The target is a cold-shock protein from Neisseria, a member of a small family best known for binding single-stranded nucleic acids. The binder is a nanobody of 124 residues. Every structure and every change in binding in these notes is computed by a structure prediction model; none is measured in the lab. Whether any of these designs really binds is unknown.

Target sequence: MRYYGTITRWNSKRGFGAATIEDTGQEIFLALAAFTTLTRLPAEGQHISFNITEGRRGRKEAENVCFTLDCADCFDVLVPPPKNPSPANRPSSA

Starting binder: QVQLQQSGGGLVQAGGSLRLSCAASGRPVSELLTGWFRQAPGKEREFVGGISAFGGRTTYADSVRGRFTISRDDAKATVYLQMNSLKPEDTAVYYCATAVEDSSSGRYGLARIWGQGTQVTVSS

Modelled complex:
């Protein structure tokens, strides 16, 4: 399942921080190695998309991370969701 | 604040070409996710293609792949849609739209901005 969020904490010397899920506010561990493409250095305020997995100690971690603005699959963010969505047309299947 | 100004539309015969421009102000175009959409009369708006921020990766709808090309000129702060081999079914109002990272509400998120639209009419 793919999530959208933002980088809310980032330690550039150690290469990790936290992503905060857009809808829930839940924090997820974010490591530099989880990024699939680095067109920018990670920093607070950047918008990202990612999957969530469990790490070695059961901690939830971001994986397959990309910057939303750099992602060739993310142009759907330009179109706001319909005000009264039809079940047949809901973007959740995409 | 990002603002968009579109230009370049008009009337063209089938088989012809047009180039649409989407000029941005307020942020470098290299920091914007930019998409092109079109809406023909009586139809829903559809995605045409787009270009990502920073790395500049392009994506196209199947209906235009091979005929339309998106490019970006960072010095002129402009995204272009080059439309070749135009068909009457390409007749539509064309919109550019952008997304940019924004914290104006005290929270991180995306701001989305749409251009005013440009009419393209392809006659047979």
């Amino acid at each position: 399942m793919r999530y959208y969020g933002t980088i809310t904490r980032w330690n550039s010397k150690r290469g990790f921080g936290a992503a905060t899920i857009e809808d829930t506010g839940q924090e997820i561990f974010l490591a530099l190695a989880a990024f699939t493409t680095l067109t920018r250095l990670p920093a607070e305020g950047q918008h990202i998309s990612f999957n969530i997995t469990e790490g070695r100690r059961g901690r939830k971690e971001a994986e397959n991370v990309c910057f939303t603005l750099d992602c060739a699959d993310c142009f759907d963010v330009l179109v706001p969701p319909p005000k009264n969505p039809s079940p047949a047309n809901r973007p959740s299947s995409a | 604040q990002v603002q968009l100004q579109q230009s370049g539309g008009g009337l063209v015969q089938a088989g012809g070409s047009l180039r649409l421009s989407c000029a941005a102000s307020g942020r470098p175009v290299s920091e914007l996710l930019t998409g092109w959409f079109r809406q023909a009369p009586g139809k829903e708006r559809e995605f045409v293609g787009g270009i990502s921020a920073f790395g500049g990766r392009t994506t196209y709808a199947d209906s235009v792949r091979g005929r339309f090309t998106i490019s970006r000129d960072d010095a002129k702060a402009t995204v272009y849609l080059q439309m070749n081999s135009l068909k009457p079914e390409d007749t539509a109002v064309y919109y550019c739209a952008t997304a940019v990272e924004d914290s104006s509400s005290g929270r991180y998120g995306l701001a989305r901005i749409w251009g005013q639209g440009t009419q393209v009419t392809v006659s047979s």

Residues are numbered sequentially along each chain shown, not by an antibody scheme.

In the starting pose, the binder lies across a greasy patch of the target, with charged and polar groups around it. From CDR1, L33 rests against the target's L69 and F75. Framework residues F37 and F47 add aromatic contact, F37 with L78 and V79, F47 with F75. In CDR2, S52 and F54 sit by D70, F54 also touches R40, A53 pairs backbone to backbone with L69, and T59 reaches the backbone of A72 with its side chain while resting on F75.

CDR3 supplies the rest. E101 forms a salt bridge with R40 and hydrogen-bonds to the backbone of H47. Y108 lies on T6, E44 and G45, L110 on H47 and V77, and A97 on L78. The side chains of R112 and, from the framework, W114 hydrogen-bond to the backbones of V77 and L78. This design is the first parent.

## Variant 1: T34->L with A53->V

Due to T34->L and A53->V, the interaction is predicted to be undermined, so the starting design remains the parent. In the parent, A53 holds a backbone-to-backbone hydrogen bond with L69 and sits snugly against it. V53 loses that bond and only grazes L69. Position 34, in CDR1, has the same light contact with F75 and L78 before and after. F54, L110 and W114 pick up contacts with T39, L69 and P80, while S52 leaves D70 and T59 leaves F75. The bulkier valine possibly disturbs the close approach to L69.

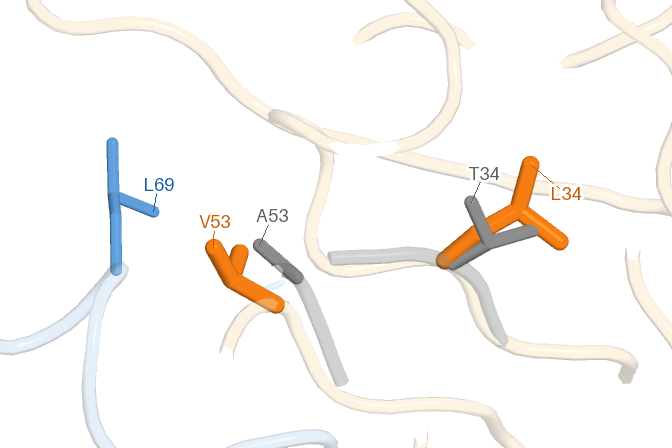
T34->L and A53->V near the target's L69, with the old binder laid onto the new pose; old side chains are gray, new ones orange, target residues blue. Each close-up shows one of several predicted models, with close polar atoms joined by dashes; some don't hold up in repeat predictions, and the text doesn't count them.

## Variant 2: F54->R with S104->T

It is binding to the target that is assessed for the F54->R, S104->T variant, and it is predicted to bind more strongly than the parent. It becomes the new parent. F54, in CDR2, rests on R40 and D70. R54 keeps both contacts, and its side chain adds a hydrogen bond to the backbone of T39 while its own backbone bonds to D70. The cost is a positive charge close to R40, also positive. Position 104, in CDR3, has no steady target contact either way. The pose shifts, and E101 gives up its salt bridge with R40. A polar side chain probably suits this charged edge better than a greasy ring, though the two mutations are not separated here.

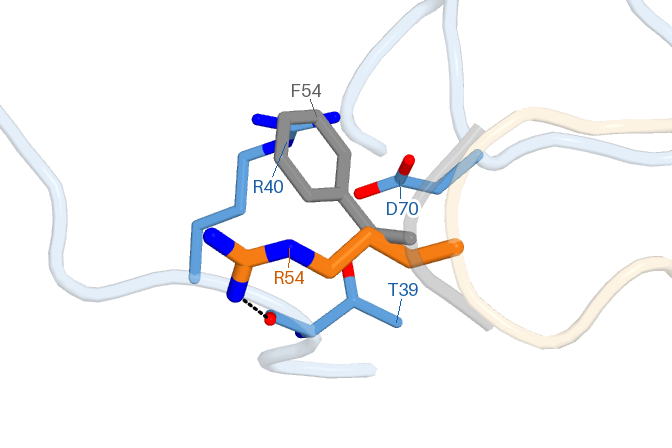
F54->R beside the target's T39, R40 and D70.

## Variant 3: L33->I with G35->N

When introduced into this binder, L33->I and G35->N together are predicted to impair binding to the target severely. The parent stays. L33 normally rests on L69 and F75, in the middle of the greasy patch, and G35 lightly touches F75 and L78. The model does not settle this variant into a trustworthy pose, so no new contacts can be read. One plausible strain is the polar asparagine, which replaces a bare glycine beside greasy residues.

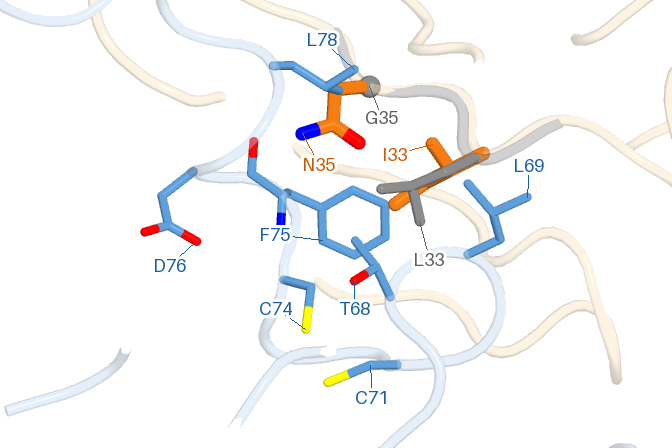
L33->I and G35->N, laid onto the earlier design's pose, near the target's L69, F75 and L78.

## Variant 4: G35->S with R54->D

Due to G35->S and R54->D, the interaction is expected to be badly undermined, and the parent is kept. R54 had bonded to the backbone of T39 and rested on R40 and D70. D54 keeps only D70, a residue of the same negative charge, so repulsion is a likely part of the loss. S35 now lies against F75. As the pose shifts, R112 gains contact with L78, but Y108 loses its hydrogen bond to E44 and W114 its bond to the backbone of L78. How much of the damage belongs to position 35 is unclear.

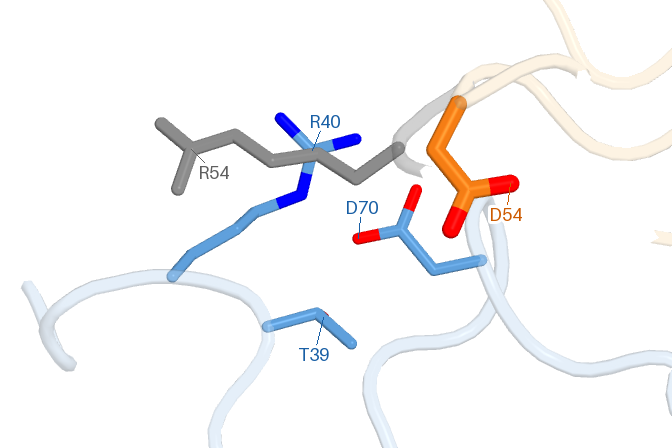
R54->D beside the target's T39, R40 and D70.

## Variant 5: S52->L with R112->F

The S52->L, R112->F variant is assessed for binding to the target, and the prediction is that it binds far less strongly than the parent, which carries on unchanged. S52, in CDR2, sits against D70. R112, in CDR3, forms a salt bridge with E22 and hydrogen-bonds through its side chain to the backbone of V77. No reliable pose emerges for the variant. Phenylalanine has no charge to offer E22, and leucine is a greasy partner for acidic D70; either could contribute.

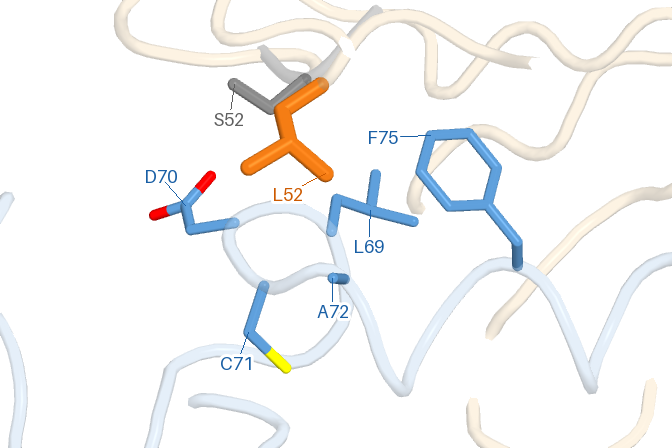
S52->L near the target's L69, D70, C71, A72 and F75.

## Variant 6: L32->I with A99->K

When introduced into this binder, L32->I and A99->K are predicted to impair binding to the target. The parent stays. Position 32, in CDR1, has no steady target contact before or after. A99, in CDR3, only brushes L69 and L78, whereas K99 bonds to the backbone of C74, lies along F75 and forms a salt bridge with D76. Elsewhere the pose shifts: L33 reaches A72 and C74, F37 trades V79 for F75, and R54 loses its hydrogen bonds to T39 and D70. The new salt bridge perhaps does not repay what the shift costs.

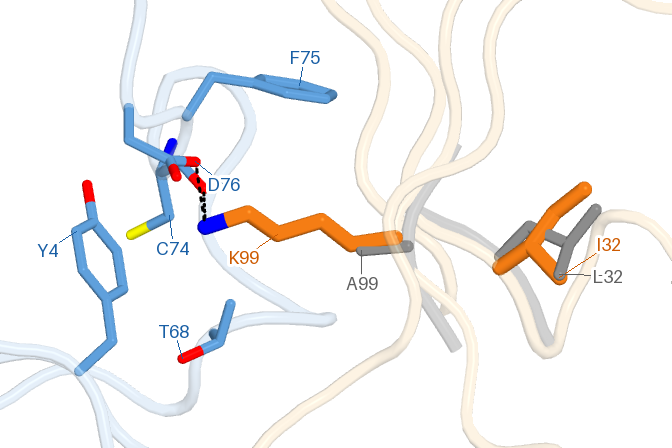
A99->K and L32->I near the target's C74, F75 and D76, with the old binder laid onto the new pose.

## Variant 7: E101->H with L110->D

Due to E101->H and L110->D, the interaction is predicted to be severely undermined, and the parent holds its place. Both residues belong to CDR3. E101 bonds to the backbone of H47 and lies against Q46, H47 and L69, while L110 rests on H47 and V77. With both replaced, the model finds no pose worth trusting. A charged aspartate is probably a poor substitute for leucine beside V77, but the share of each mutation cannot be told.

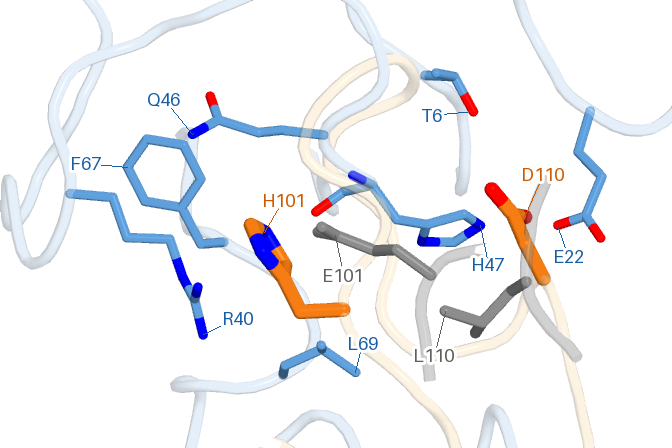
E101->H and L110->D, laid onto the earlier design's pose, near the target's Q46, H47 and L69.

## Variant 8: G50->M with S52->L

It is again binding to the target that is assessed, now for G50->M with S52->L; this variant is predicted to bind much less strongly than the parent, which is retained. G50, in CDR2, passes lightly by F75, and S52 sits on D70. The predicted pose is too uncertain to show where M50 or L52 would go. Both new side chains are larger and greasier than the old ones, so crowding is a reasonable guess.

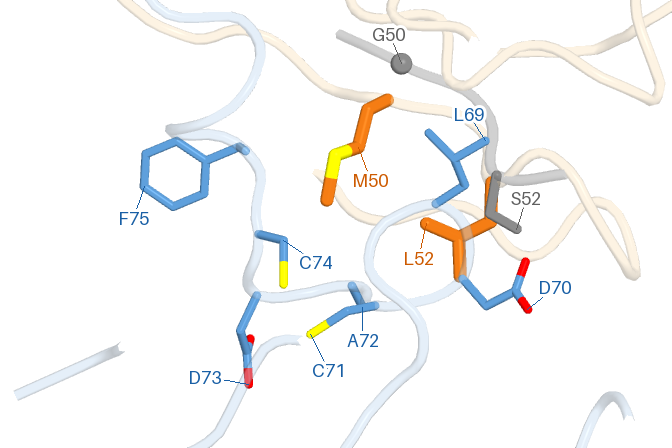
S52->L and G50->M near the target's L69, D70, C71, A72 and F75.

## Variant 9: R54->S with T59->N

When introduced into this binder, R54->S and T59->N have about no predicted effect on binding to the target. The parent is kept. S54 gives up the bond to T39 and the contact with R40, like charge included, but keeps its backbone bond to D70 and its place against that residue. N59 still bonds to the backbone of A72 and rests on F75, and it adds contact with A72 and a hydrogen bond to D73. W114 no longer rests on L78. Small polar serine seems tolerable beside D70, at least in N59's company.

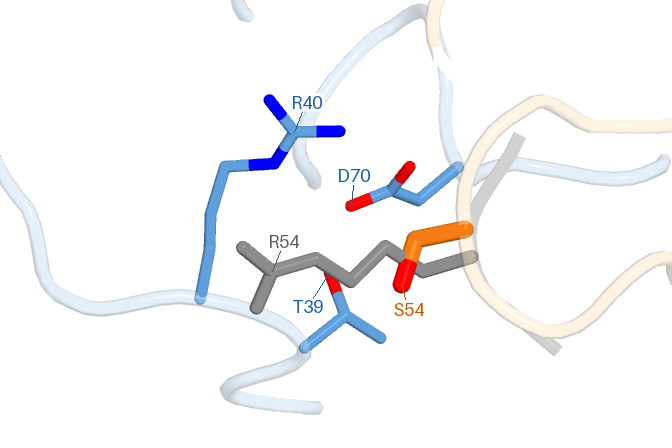
R54->S beside the target's T39, R40 and D70.

## Variant 10: A53->V with Y108->Q

Due to A53->V and Y108->Q, the interaction is expected to be undermined, and the parent remains. V53 loses the backbone pairing with L69 and lies on D70 instead. Y108, in CDR3, had rested on T6, E44 and G45 with a hydrogen bond to E44; Q108 keeps none of this and only its backbone bonds to H47. The pose shifts. S52 moves from D70 to A72, R54 swaps its T39 bond for a salt bridge with D70, and E101 regains its salt bridge with R40. These new charge pairs apparently do not make up for the lost contacts.

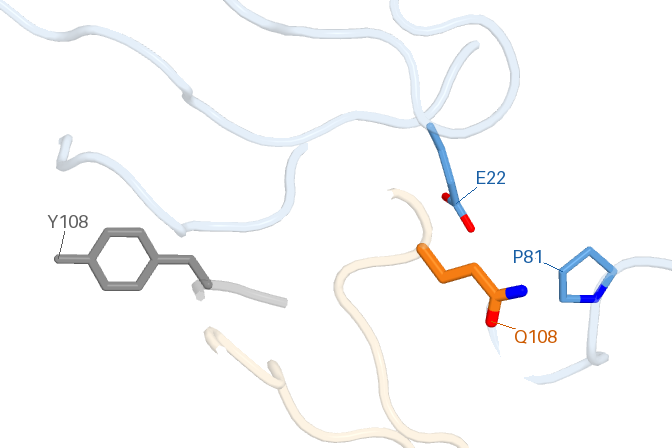
Y108->Q near the target's E22 and P81, with the old binder laid onto the new pose.

## Variant 11: I51->H with A53->H

The I51->H, A53->H variant, assessed for binding to the target, is predicted to bind far less strongly than the parent, which stays. Position 51, in CDR2, skims F75 as before. At position 53 the backbone pairing with L69 is gone, and H53 makes only faint contact with L69 and D70. The pose shifts: S52 leaves D70 for A72, R54 loses T39 and R40, E101 pairs with R40, and L110 gains L69. Histidine is larger and more polar than alanine, which may cost the close fit at L69.

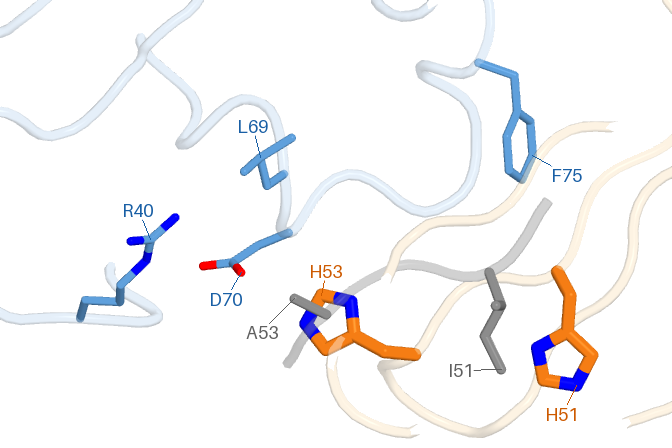
A53->H and I51->H near the target's R40, L69, D70 and F75.

## Variant 12: L33->F with A99->M

When introduced into this binder, L33->F and A99->M are predicted to impair binding to the target greatly. The parent is unchanged. L33 rests on L69 and F75, and A99 merely brushes L69 and L78. The variant has no dependable pose, so its contacts stay unread. Both new side chains are bulkier, and the patch may lack room for them together.

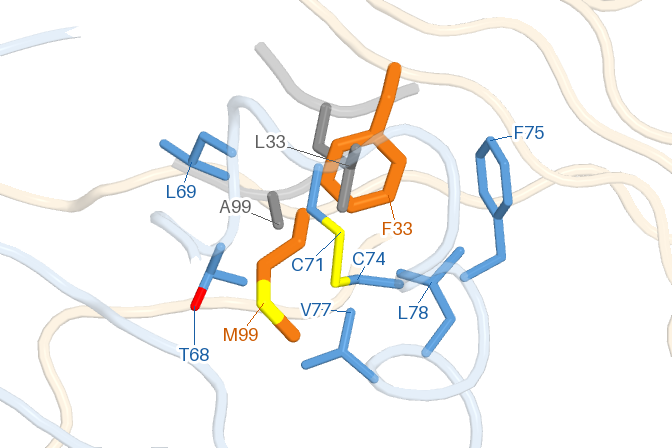
L33->F and A99->M near the target's L69, F75, V77 and L78.

## Variant 13: L33->A with Y108->V

Due to L33->A and Y108->V, the interaction is predicted to be heavily undermined, and the parent carries on. Alanine is much smaller than the leucine that covers L69 and F75. Valine lacks both the ring that lies on T6, E44 and G45 and the hydroxyl needed for a side-chain hydrogen bond to E44. The model again gives no reliable pose. Lost greasy and polar contact probably both matter, in unknown proportion.

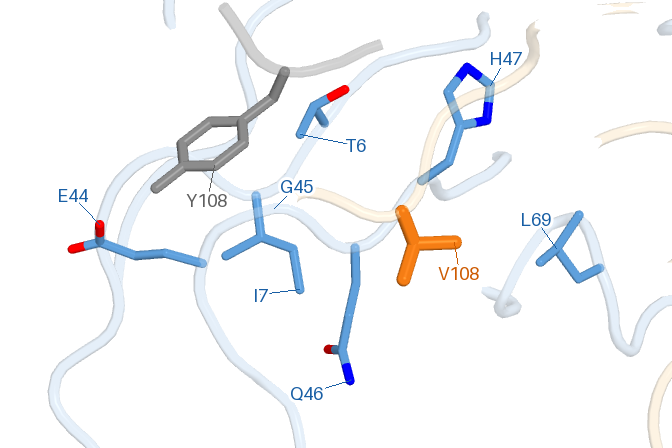
L33->A, Y108->V variant laid onto the earlier design's pose, showing Y108->V near the target's T6, E44, G45 and H47.

## Variant 14: Y108->F with L110->K

For Y108->F with L110->K, binding to the target is predicted to be weaker than the parent's, and the parent is kept. F108 keeps a ring but has no hydroxyl; the bond to E44 disappears and the ring rests on H47 instead. K110 finds no steady partner where L110 had covered H47 and V77. In the shifted pose, L33 and R112 gain L78, but E101 leaves H47 and R112 loses its salt bridge with E22. A charged lysine is likely a poor match for the greasy ground by V77.

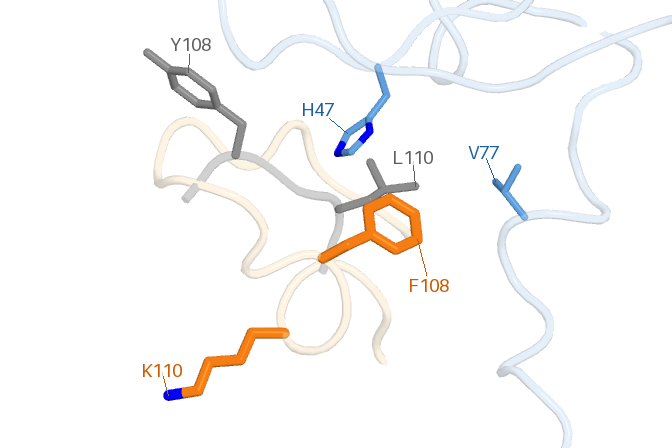
Y108->F and L110->K near the target's H47 and V77, with the old binder laid onto the new pose.

## Variant 15: T34->I with S52->T

When introduced into this binder, T34->I and S52->T are predicted to improve binding to the target. This variant becomes the new parent. I34 brushes F75 and L78 just as T34 did. T52 stays on D70 and also reaches C71 and A72. L33 and R112 both gain contact with L78, while W114 leaves it. Threonine keeps serine's hydroxyl and adds a methyl group, which may account for the wider contact; the part played by I34 is not isolated.

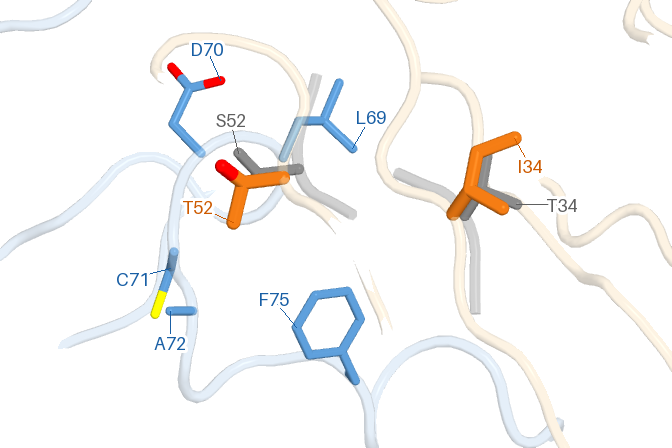
S52->T and T34->I near the target's L69, D70, C71, A72 and F75.

## Variant 16: I34->F with G35->I

Due to I34->F and G35->I, the interaction is expected to be severely undermined, so the parent stands. F34 only brushes F75, while I35 lies firmly on F75 and V79. The pose shifts around them. R45 meets P82, T52 meets F75, and the backbone of Y108 bonds to E22, but F37 and A97 both lose L78 and E101 loses Q46. Two larger side chains in a tight spot probably push the framework off its footing.

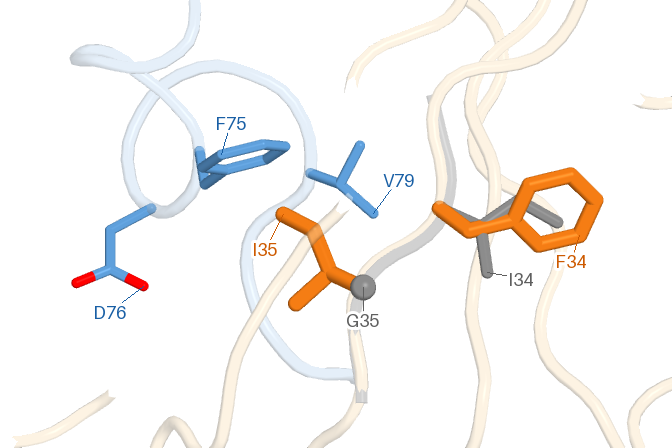
G35->I and I34->F near the target's F75, D76 and V79, with the old binder laid onto the new pose.

## Variant 17: V29->L with T52->S

It is binding to the target that is assessed for the V29->L, T52->S variant, and it is predicted to bind less strongly than the parent, which is retained. Position 29, in CDR1, has no steady target contact with either side chain. S52 keeps D70 but gives up C71 and A72. The loss of threonine's methyl group is the likelier reason, though V29->L could still act indirectly.

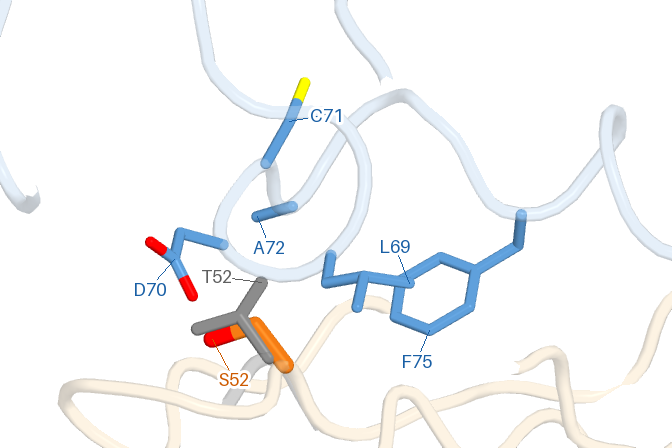
T52->S near the target's L69, D70, C71, A72 and F75.

## Variant 18: I51->L with A99->F

When introduced into this binder, I51->L and A99->F have practically no predicted effect on binding to the target. The parent stays. L51 skims F75 as I51 did. F99 gains a broad greasy contact with T68, L69, V77 and L78, yet R54 loses both its backbone bond to D70 and its contact there, and E101 leaves L69. Gains and losses may roughly cancel.

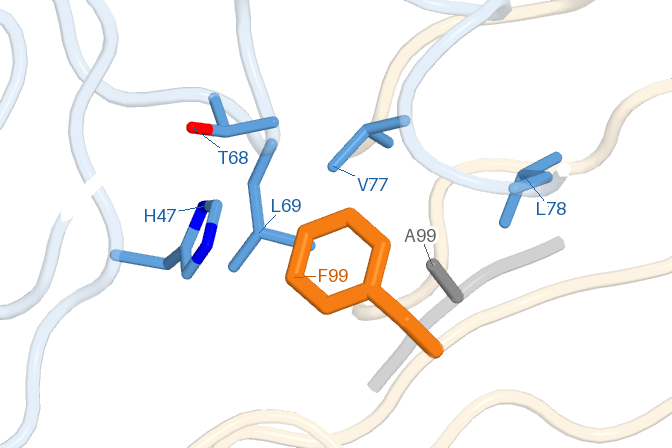
A99->F near the target's H47, T68, L69, V77 and L78.

## Where the design stands

The best design is the parent from variant 15, which carries F54->R, S104->T, T34->I and S52->T. Its predicted gain over the starting binder is large.

Final binder: QVQLQQSGGGLVQAGGSLRLSCAASGRPVSELLIGWFRQAPGKEREFVGGITARGGRTTYADSVRGRFTISRDDAKATVYLQMNSLKPEDTAVYYCATAVEDSTSGRYGLARIWGQGTQVTVSS

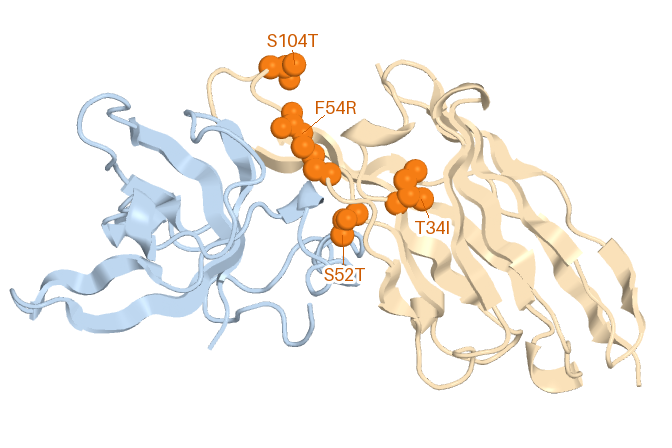
The whole final complex, target pale blue and binder pale orange, with the side chains that differ from the start as orange spheres.

## What this target wants from a binder

The predictions favor a greasy center with polar contacts at its edges. At the center, L33 meets the target's L69, F75 and L78, and isoleucine, phenylalanine and alanine all fare far worse there, each alongside a second mutation. L110 beside V77 also looks best left greasy, since both charged replacements lose. G35 is best kept bare: asparagine, serine and isoleucine all come with large predicted losses.

In CDR2, a small residue at 53 is favored, as valine and histidine both lose the backbone pairing with L69. Position 52 favors threonine, which touches D70, C71 and A72; serine is weaker, and leucine appears only in variants that fail badly. Position 54 favors a polar side chain that is not acidic: arginine and serine score alike, while aspartate faces the negative D70.

In CDR3, Y108 is worth keeping for both its ring and its hydroxyl near E44, since glutamine, valine and phenylalanine all do worse in company. R112, which pairs with E22, and E101, which bonds to the backbone of H47, also look worth keeping, though each is tested only once and never alone. Position 99 is more open: phenylalanine is tolerated, but its extra contact brings no predicted gain.

Things to avoid are bulk where the chains run close, charge over the greasy patch and acid beside D70. A new contact is also no guarantee, because several variants gain one while the shifted pose loses others. Most mutations here come in pairs, so these remain leanings to test one at a time.